The target was a plasmid stabilization protein from Sphingomonadaceae.

Target sequence: MRSLRISARAQAQLRKISAYIARESGHRGLADAFRRRLVQKGRRLASFPGTLGTARTDLGPDIRSTPVANYILIFRYTADTVDVLAVLHASCDTIAHFEAG

Starting nanobody, numbered sequentially along the chain: QVQLVETGGGLVQAGGSLRLSCAASGRSISDYNMAWFRQAPGTEREFVALISFLDYPQYADSVKGRFVISRDNDKNMAYLQMNSLKSEDTAIYYCGAVLLLGESGVVRASEFSYWGQGTQVTVSS

Structure prediction before any mutation:
């Protein structure tokens, strides 16, 4: 079973997403629920004995992606870890919205 | 909403070198895949090089070993170092940006969201 690691880039993106959800919904609870859902997805990736997600050779060797709600989790497998490298919105308009707001 | 401007093109002798720059504004390119394409008269835009938002480079076979793509996220810049230039490298070079490419594994011009206006590179023999 691999351990889950979340990169500084992914943590920063997750903070921006959480702030957006809390601001737009008016409910911190919804932002917290999304964060928990993303972490739980990462834990499922780490507990699986093989490899999950879609290969992303355009991003680099050993890079994979999987959806979480309207977001795409970018990650890689090592022998002992799952490294979450980025959390990106499926639409570029939403990324622009986060950065502007 | 990313604006891209290419600079560094010009006339150069075969065997020479040029460095192209792509200055981005409006938004940080740190989450974007950045690429260079080129277009000679009467042809479609041809893939030259890509650098992913994770700093992993890819090259067209025709430029491998001669061209080096790089990025500097702090300066919001992407670069193309072109060495050992040949007459067939003559083209207008375009910088492109996209958040995420499709899953086909082929880097296509149609997948890019933003483009610069291009810079001419002319290689004389």
């Amino acid at each position: 079973m691999r351990s889950l690691r979340i990169s500084a880039r992914a943590q920063a993106q997750l903070r921006k997403i959480s702030a957006y959800i809390a601001r737009e919904s008016g409910h911190r609870g919804l932002a917290d629920a999304f964060r928990r859902r993303l972490v739980q997805k990462g834990r499922r990736l780490a507990s699986f004995p093989g490899t999950l997600g879609t290969a992303r050779t355009d991003l680099g060797p050993d890079i994979r992606s999987t959806p979480v709600a309207n977001y795409i989790l970018i990650f890689r497998y090592t022998a002992d870890t799952v490294d979450v490298l980025a959390v990106l919105h499926a639409s570029c308009d939403t990324i622009a919205h986060f950065e502007a707001g | 909403q990313v604006q891209l401007v290419e600079t560094g093109g010009g006339l150069v002798q075969a065997g020479g070198s040029l460095r192209l720059s792509c200055a981005a504004s409006g938004r940080s390119i740190s989450d974007y895949n950045m690429a260079w394409f080129r277009q000679a008269p009467g042809t479609e835009r041809e893939f030259v090089a890509l650098i992913s938002f994770l700093d992993y480079p890819q090259y067209a076979d025709s430029v491998k070993g001669r061209f080096v793509i790089s990025r500097d996220n702090d300066k919001n810049m992407a670069y193309l170092q072109m060495n050992s230039l040949k007459s067939e490298d003559t083209a207008i070079y375009y910088c492109g940006a996209v958040l995420l490419l499709g899953e086909s594994g082929v880097v296509r011009a149609s997948e890019f969201s933003y483009w610069g206006q291009g810079t001419q590179v002319t290689v004389s023999s």

All structures and binding outcomes here came from prediction, and none was measured.

L101F, in CDR3 of the starting nanobody, was predicted to bind worse. Like leucine, the phenylalanine lay against target D58 and hydrogen-bonded through the backbone to target R56. The larger ring added no contact, and nearby binder E103 lost touch with target T54, so the loop may have shifted to accommodate it.

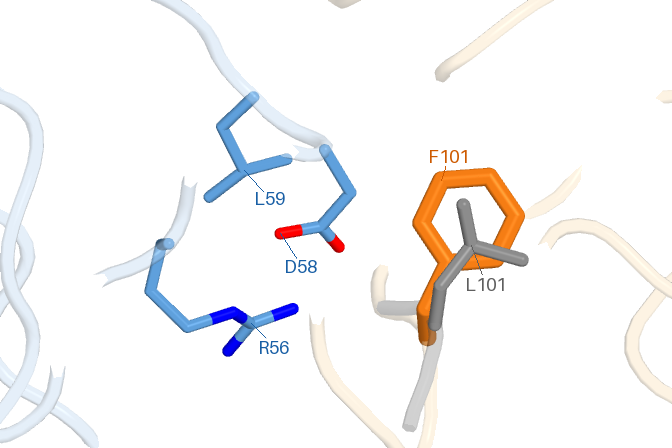
L101F beside target R56, D58 and L59, with the old side chain gray, the new one orange and target residues blue. Here and below, any dashes link polar atoms that lie close in one sampled model; the text counts only contacts that most of the models share.

The CDR2 swap L54M also gave worse predicted binding. Methionine kept leucine's contact with target I63 and reached target L85 as well. The contacts did not explain the drop, although a flexible side chain can cost more to hold in place.

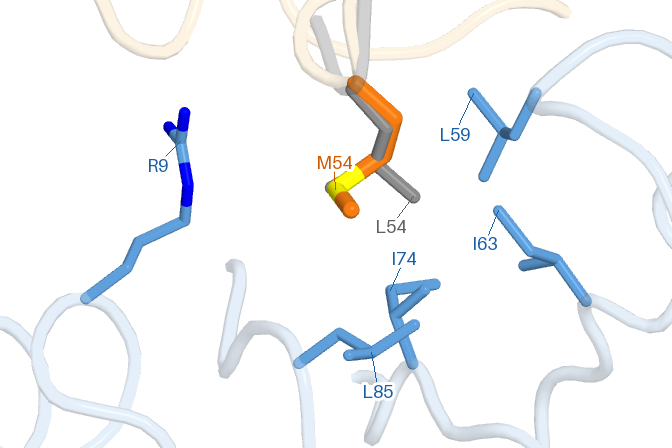
L54M with target R9, L59, I63, I74 and L85.

With D31S+L101N, predicted binding was worse than the baseline's. In CDR1, D31 had formed a salt bridge with target R9, hydrogen-bonded to Q13 and touched L88, whereas serine only grazed Q13 and E99. N101 held no lasting contact, and its CDR3 neighbors L100 and E103 let go of target I72 and T54. Removing the acid from near target E99 evidently did not offset these losses.

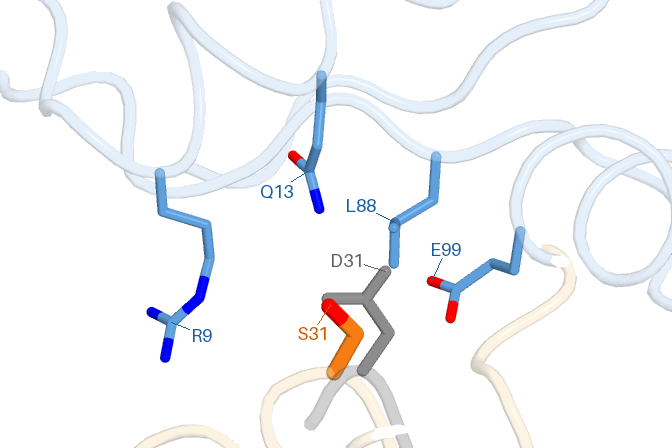
D31S with target R9, Q13, L88 and E99.

L50I+L101D was predicted to bind worse. Binder position 50, in CDR2, lost only a faint contact with target D58. D101 traded leucine's backbone hydrogen bond to target R56 for a salt bridge, but it also put a negative charge beside target D58, which may have cancelled the benefit. Binder E103 again left target T54.

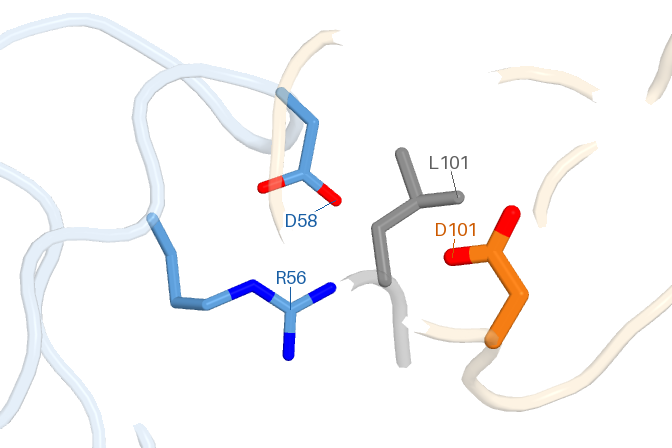
L101D between target R56 and D58.

Q58V+V106T fared far worse in the prediction, and the nanobody could not be placed reliably on the target. Binder Q58, in CDR2, had hydrogen-bonded to the backbone of target D58, which a valine side chain cannot do. V106, in CDR3, had made no lasting contact. The missing bond was a plausible cause, but neither swap was tested alone.

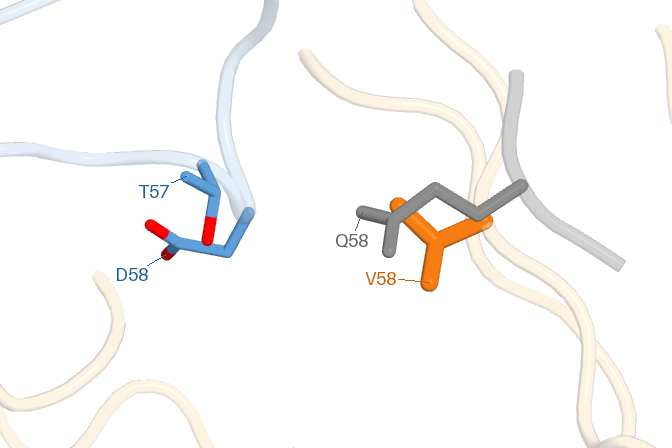
Q58V near target T57 and D58.

For R27S+L100K, the prediction was worse binding. The long R27 in CDR1 had rested against target A96 and E99, while the short serine only brushed E99. K100 gave up leucine's hydrophobic contact with target I72 for a hydrogen bond to the backbone of target A90, apparently too little to repay the lost packing.

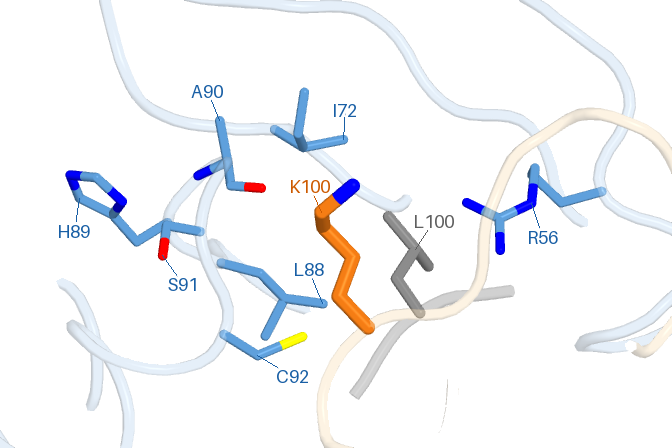
L100K with target R56, I72 and the stretch from L88 to C92.

F53Y+L100E was predicted to bind far worse, with no dependable model of the complex. F53, in CDR2, had nestled among target R9, L59, I74, A86 and L88, and binder L100 had covered target I72. A hydroxyl in the first site or a charge in the second could have been costly, since burying a polar group without a partner strips it of water for no return.

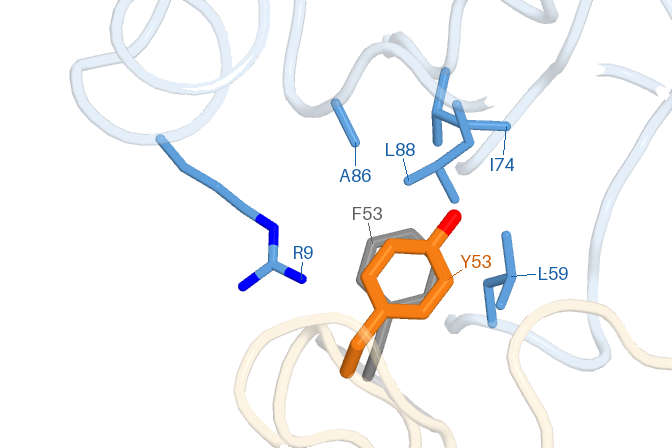
F53Y among target R9, L59, I74, A86 and L88.

S104A, in CDR3, was predicted to bind better and became the baseline. Serine had made no steady contact, whereas alanine settled against target R56. Its methyl group probably suited the nonpolar stretch of the arginine side chain better than a hydroxyl did. Binder E103 lost target T54 here too, so that contact appeared dispensable.

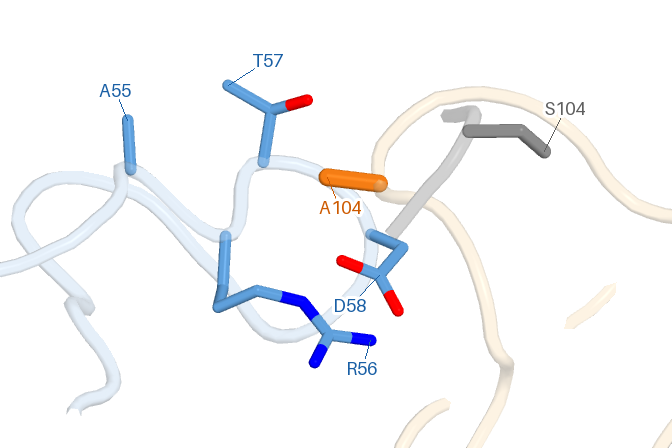
S104A beside target A55, R56, T57 and D58, with the old binder laid onto the new pose.

Against this baseline, F53V+L100V gave far worse predicted binding and no trustworthy placement. Binder F53 had been touching target R9, L59 and A86, and binder L100 had touched target R56, I72 and L88. Valine is hydrophobic but shorter than either, which suggested that at least one of these sites needed reach as well as a nonpolar surface.

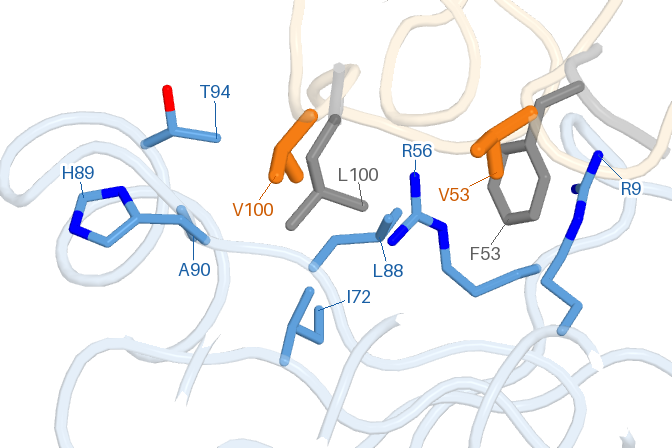
F53V+L100V with target residues including R9, R56, I72 and L88.

S30Y+Y114R left predicted binding about the same and was not kept. In CDR1, Y30 preserved serine's backbone hydrogen bond to target R9 and added side-chain contact with it. R114, in CDR3, only skimmed target E99, where tyrosine had made no steady contact. A backbone bond can survive a change of side chain, which probably explained the tolerance at position 30.

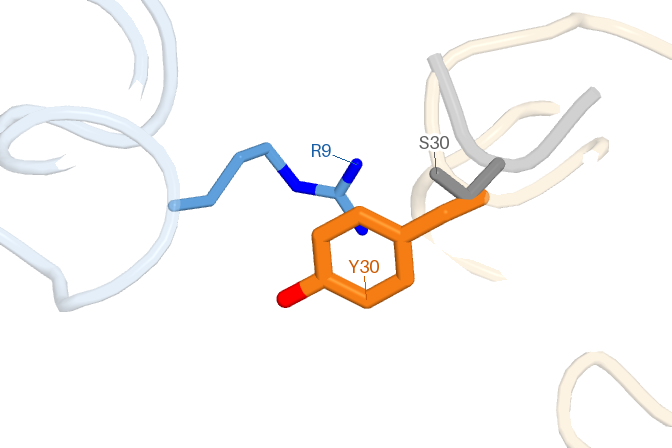
S30Y next to target R9.

D31Y+N33M, both in CDR1, was predicted to bind far worse. Y31 touched target Q13 and E99 and hydrogen-bonded to K16, but the salt bridge to target R9 was gone. M33 lay against target D58 and L59, where asparagine had only grazed L59. Meanwhile binder F53 lost its packing against target R9 and A86, so the new contacts seemed to come at the expense of more valuable ones.

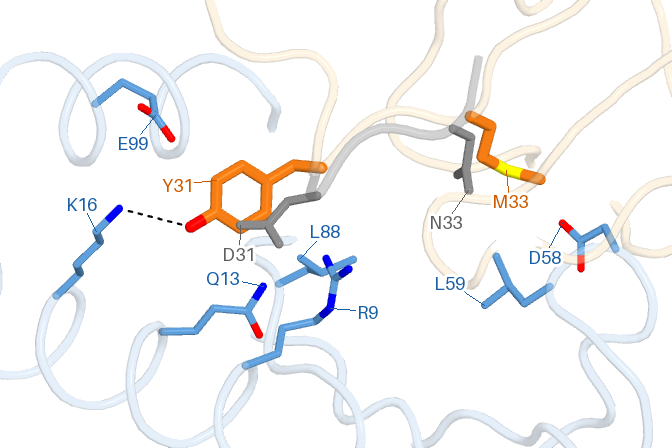
D31Y+N33M with target residues including R9, Q13, K16, D58 and L59.

L101F+G102H, in CDR3, gave better predicted binding, and both swaps were carried forward. F101 kept the backbone bond to target R56 and the contact with target D58. Like the glycine before it, H102 had no steady target partner, but binder Q58 gained a hydrogen bond to the backbone of target T57. L101F alone had been predicted to hurt the starting design, so H102, the earlier A104 or both may have shaped the loop to suit the ring.

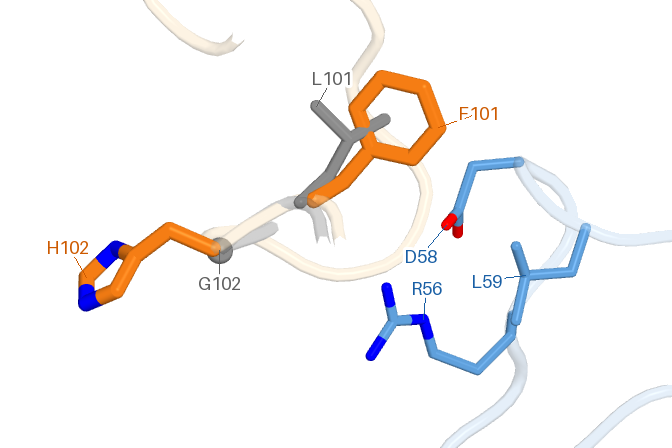
L101F+G102H beside target R56, D58 and L59.

The prediction for S30R+S52L was far worse binding, with the docking left uncertain. S52, in CDR2, had sat against target L59 and hydrogen-bonded to its backbone, and leucine both removed the hydroxyl and added bulk. R30 brought a positive charge to a position bonded to target R9. Position 30 had accepted tyrosine, but charge repulsion and crowding both remained possible causes.

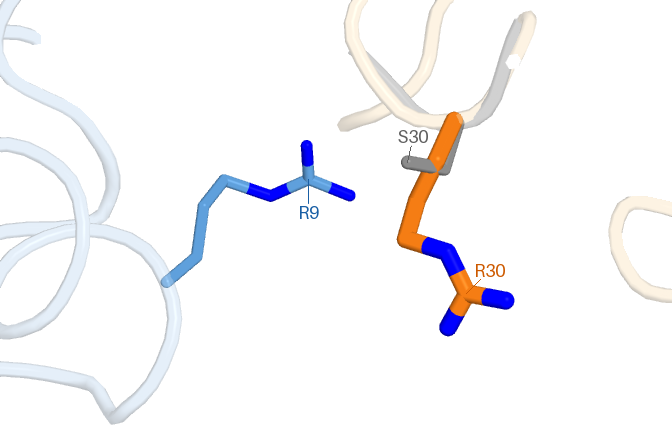
S30R near target R9, with the variant laid onto the earlier design's pose.

N33I+L100F was likewise predicted to bind far worse. I33 made firmer contact with target L59 than asparagine had, and F100 kept target I72 while exchanging L88 for A90. Binder D31 even gained a hydrogen bond to target Q13. These contacts did not account for so large a drop.

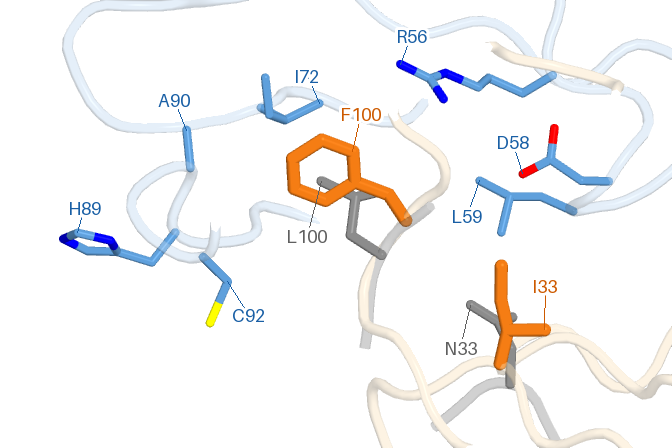
N33I+L100F with target residues including L59, I72 and A90.

Predicted binding was worse with F101K+V107Q, both in CDR3. K101 retained the backbone bond to target R56 but lost the ring's contact with target D58 and formed no salt bridge in its place. Q107 lost valine's light touch on that aspartate, and binder G105 lost its backbone bond to it. The loop's looser hold on D58 probably outweighed a bond gained between binder D31 and target Q13.

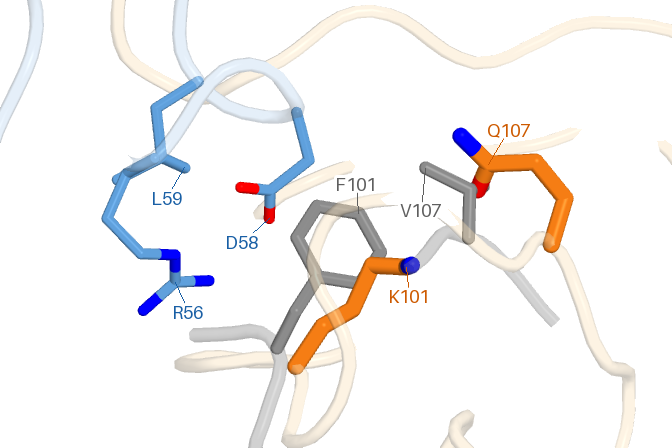
F101K+V107Q near target R56, D58 and L59.

Y56F+L99V made little difference to predicted binding, and the baseline stayed. In CDR2, F56 covered target L59, G60 and P61 just as tyrosine had, suggesting that the ring mattered more than the hydroxyl. In CDR3, V99 kept target C92 and exchanged I95 for L88. Binder D31 also picked up target Q13, and binder L100 reached target R56, without a net gain.

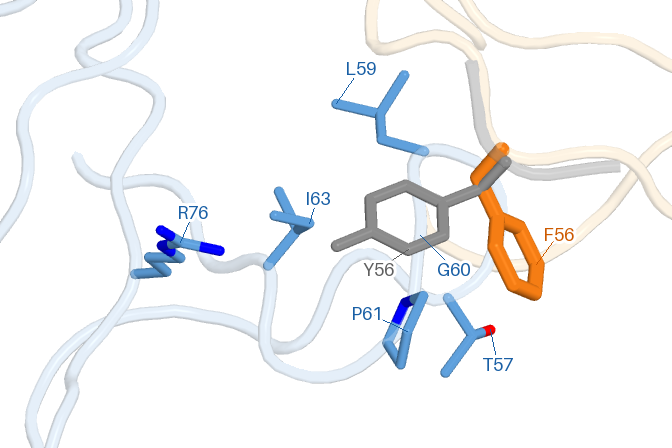
Y56F with target residues including L59, G60 and P61.

Y32H+L99M was predicted to bind better and became the baseline. M99 kept target C92 and left I95 for D93, which it both touched and hydrogen-bonded through the backbone. H32, in CDR1, brushed target D93, where tyrosine had no steady contact. Binder L100 moved from target I72 to A90, and binder S113 also met D93. This closer fit around target D93 probably drove the gain, though neither swap could be credited alone.

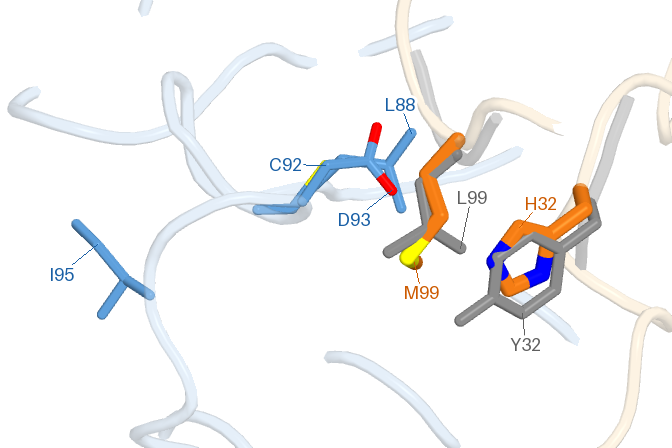
Y32H+L99M with target L88, C92, D93 and I95.

With D31H+L100D, predicted binding was far worse and the nanobody shifted on the target. H31 touched and hydrogen-bonded to target Q13 but gave up the salt bridge to R9. D100 abandoned target A90 and D93 for a salt bridge with R56, close to the like charge of target D58. Binder M99 lost target C92 and D93, so the new ion pair may have drawn CDR3 out of position.

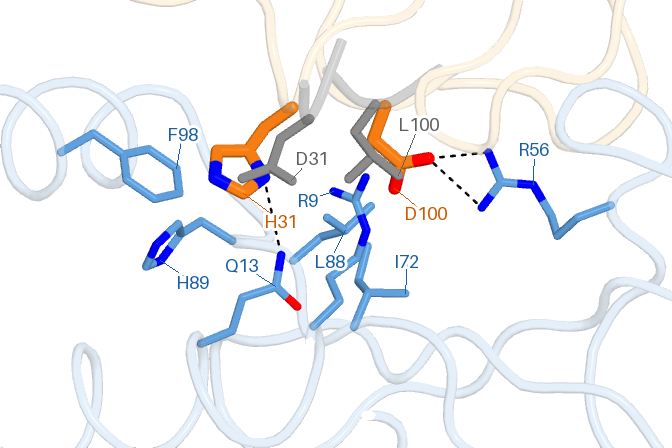
D31H+L100D with target residues including R9, Q13, R56 and L88.

M99S+A104L also came out far worse in predicted binding. S99 held none of methionine's contacts with target C92 and D93. L104 touched target T54 as well as R56, but binder L100 lost target A90, and binder F101 and G105 lost their backbone bonds to target R56 and D58. The smaller residue at 99, the bulkier one at 104 or both probably unseated the loop.

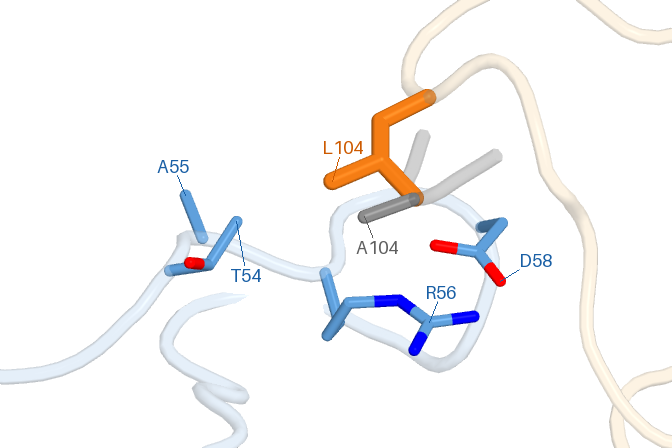
A104L beside target T54, A55, R56 and D58.

The best design overall carried Y32H+L99M+L101F+G102H+S104A. It was predicted to bind far better than the starting nanobody, with a confidently modelled interface.

Final sequence: QVQLVETGGGLVQAGGSLRLSCAASGRSISDHNMAWFRQAPGTEREFVALISFLDYPQYADSVKGRFVISRDNDKNMAYLQMNSLKSEDTAIYYCGAVMLFHEAGVVRASEFSYWGQGTQVTVSS

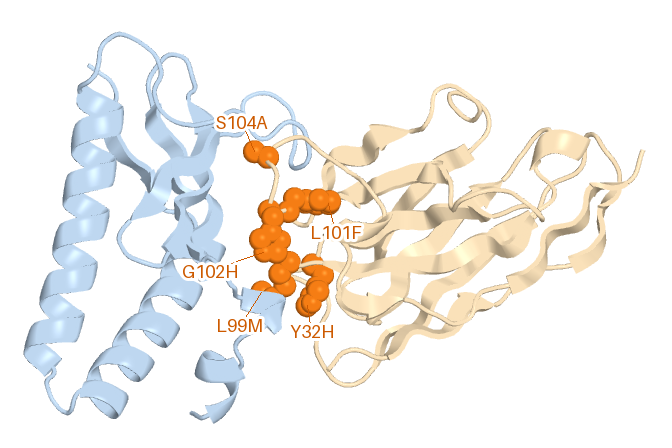
The whole final complex, with the target pale blue, the binder pale orange and side chains that differ from the start as orange spheres.

In CDR1 and CDR2, the predictions favored keeping the original contacts. Binder D31 supplied an acid for target R9, and R27 ended in a salt bridge with target E99. F53 supplied a nonpolar ring among target R9, L59, A86 and L88, with leucine at 54 against target I63 and L85. The small S52 and polar Q58 bonded to the backbone of target T57 to L59, and either tyrosine or phenylalanine at binder 56 covered target L59 to P61.

In CDR3, they favored methionine at 99 by target C92 and D93, leucine at 100 by target A90, and a small alanine at 104 against target R56. Phenylalanine at 101 suited target D58 only in the company of H102 and A104, while backbone bonds from binder 101 and 105 held target R56 and D58.

The predictions went against variants that removed the acid at binder 31, replaced F53 or L100, enlarged N33 or S52, or put charged or polar side chains at 100 or 101. Most of this evidence came from paired swaps, so individual blame remained uncertain. Salt bridges to target R56 came with a like charge beside target D58, and added contacts did not improve predicted binding when they displaced established packing and backbone bonds.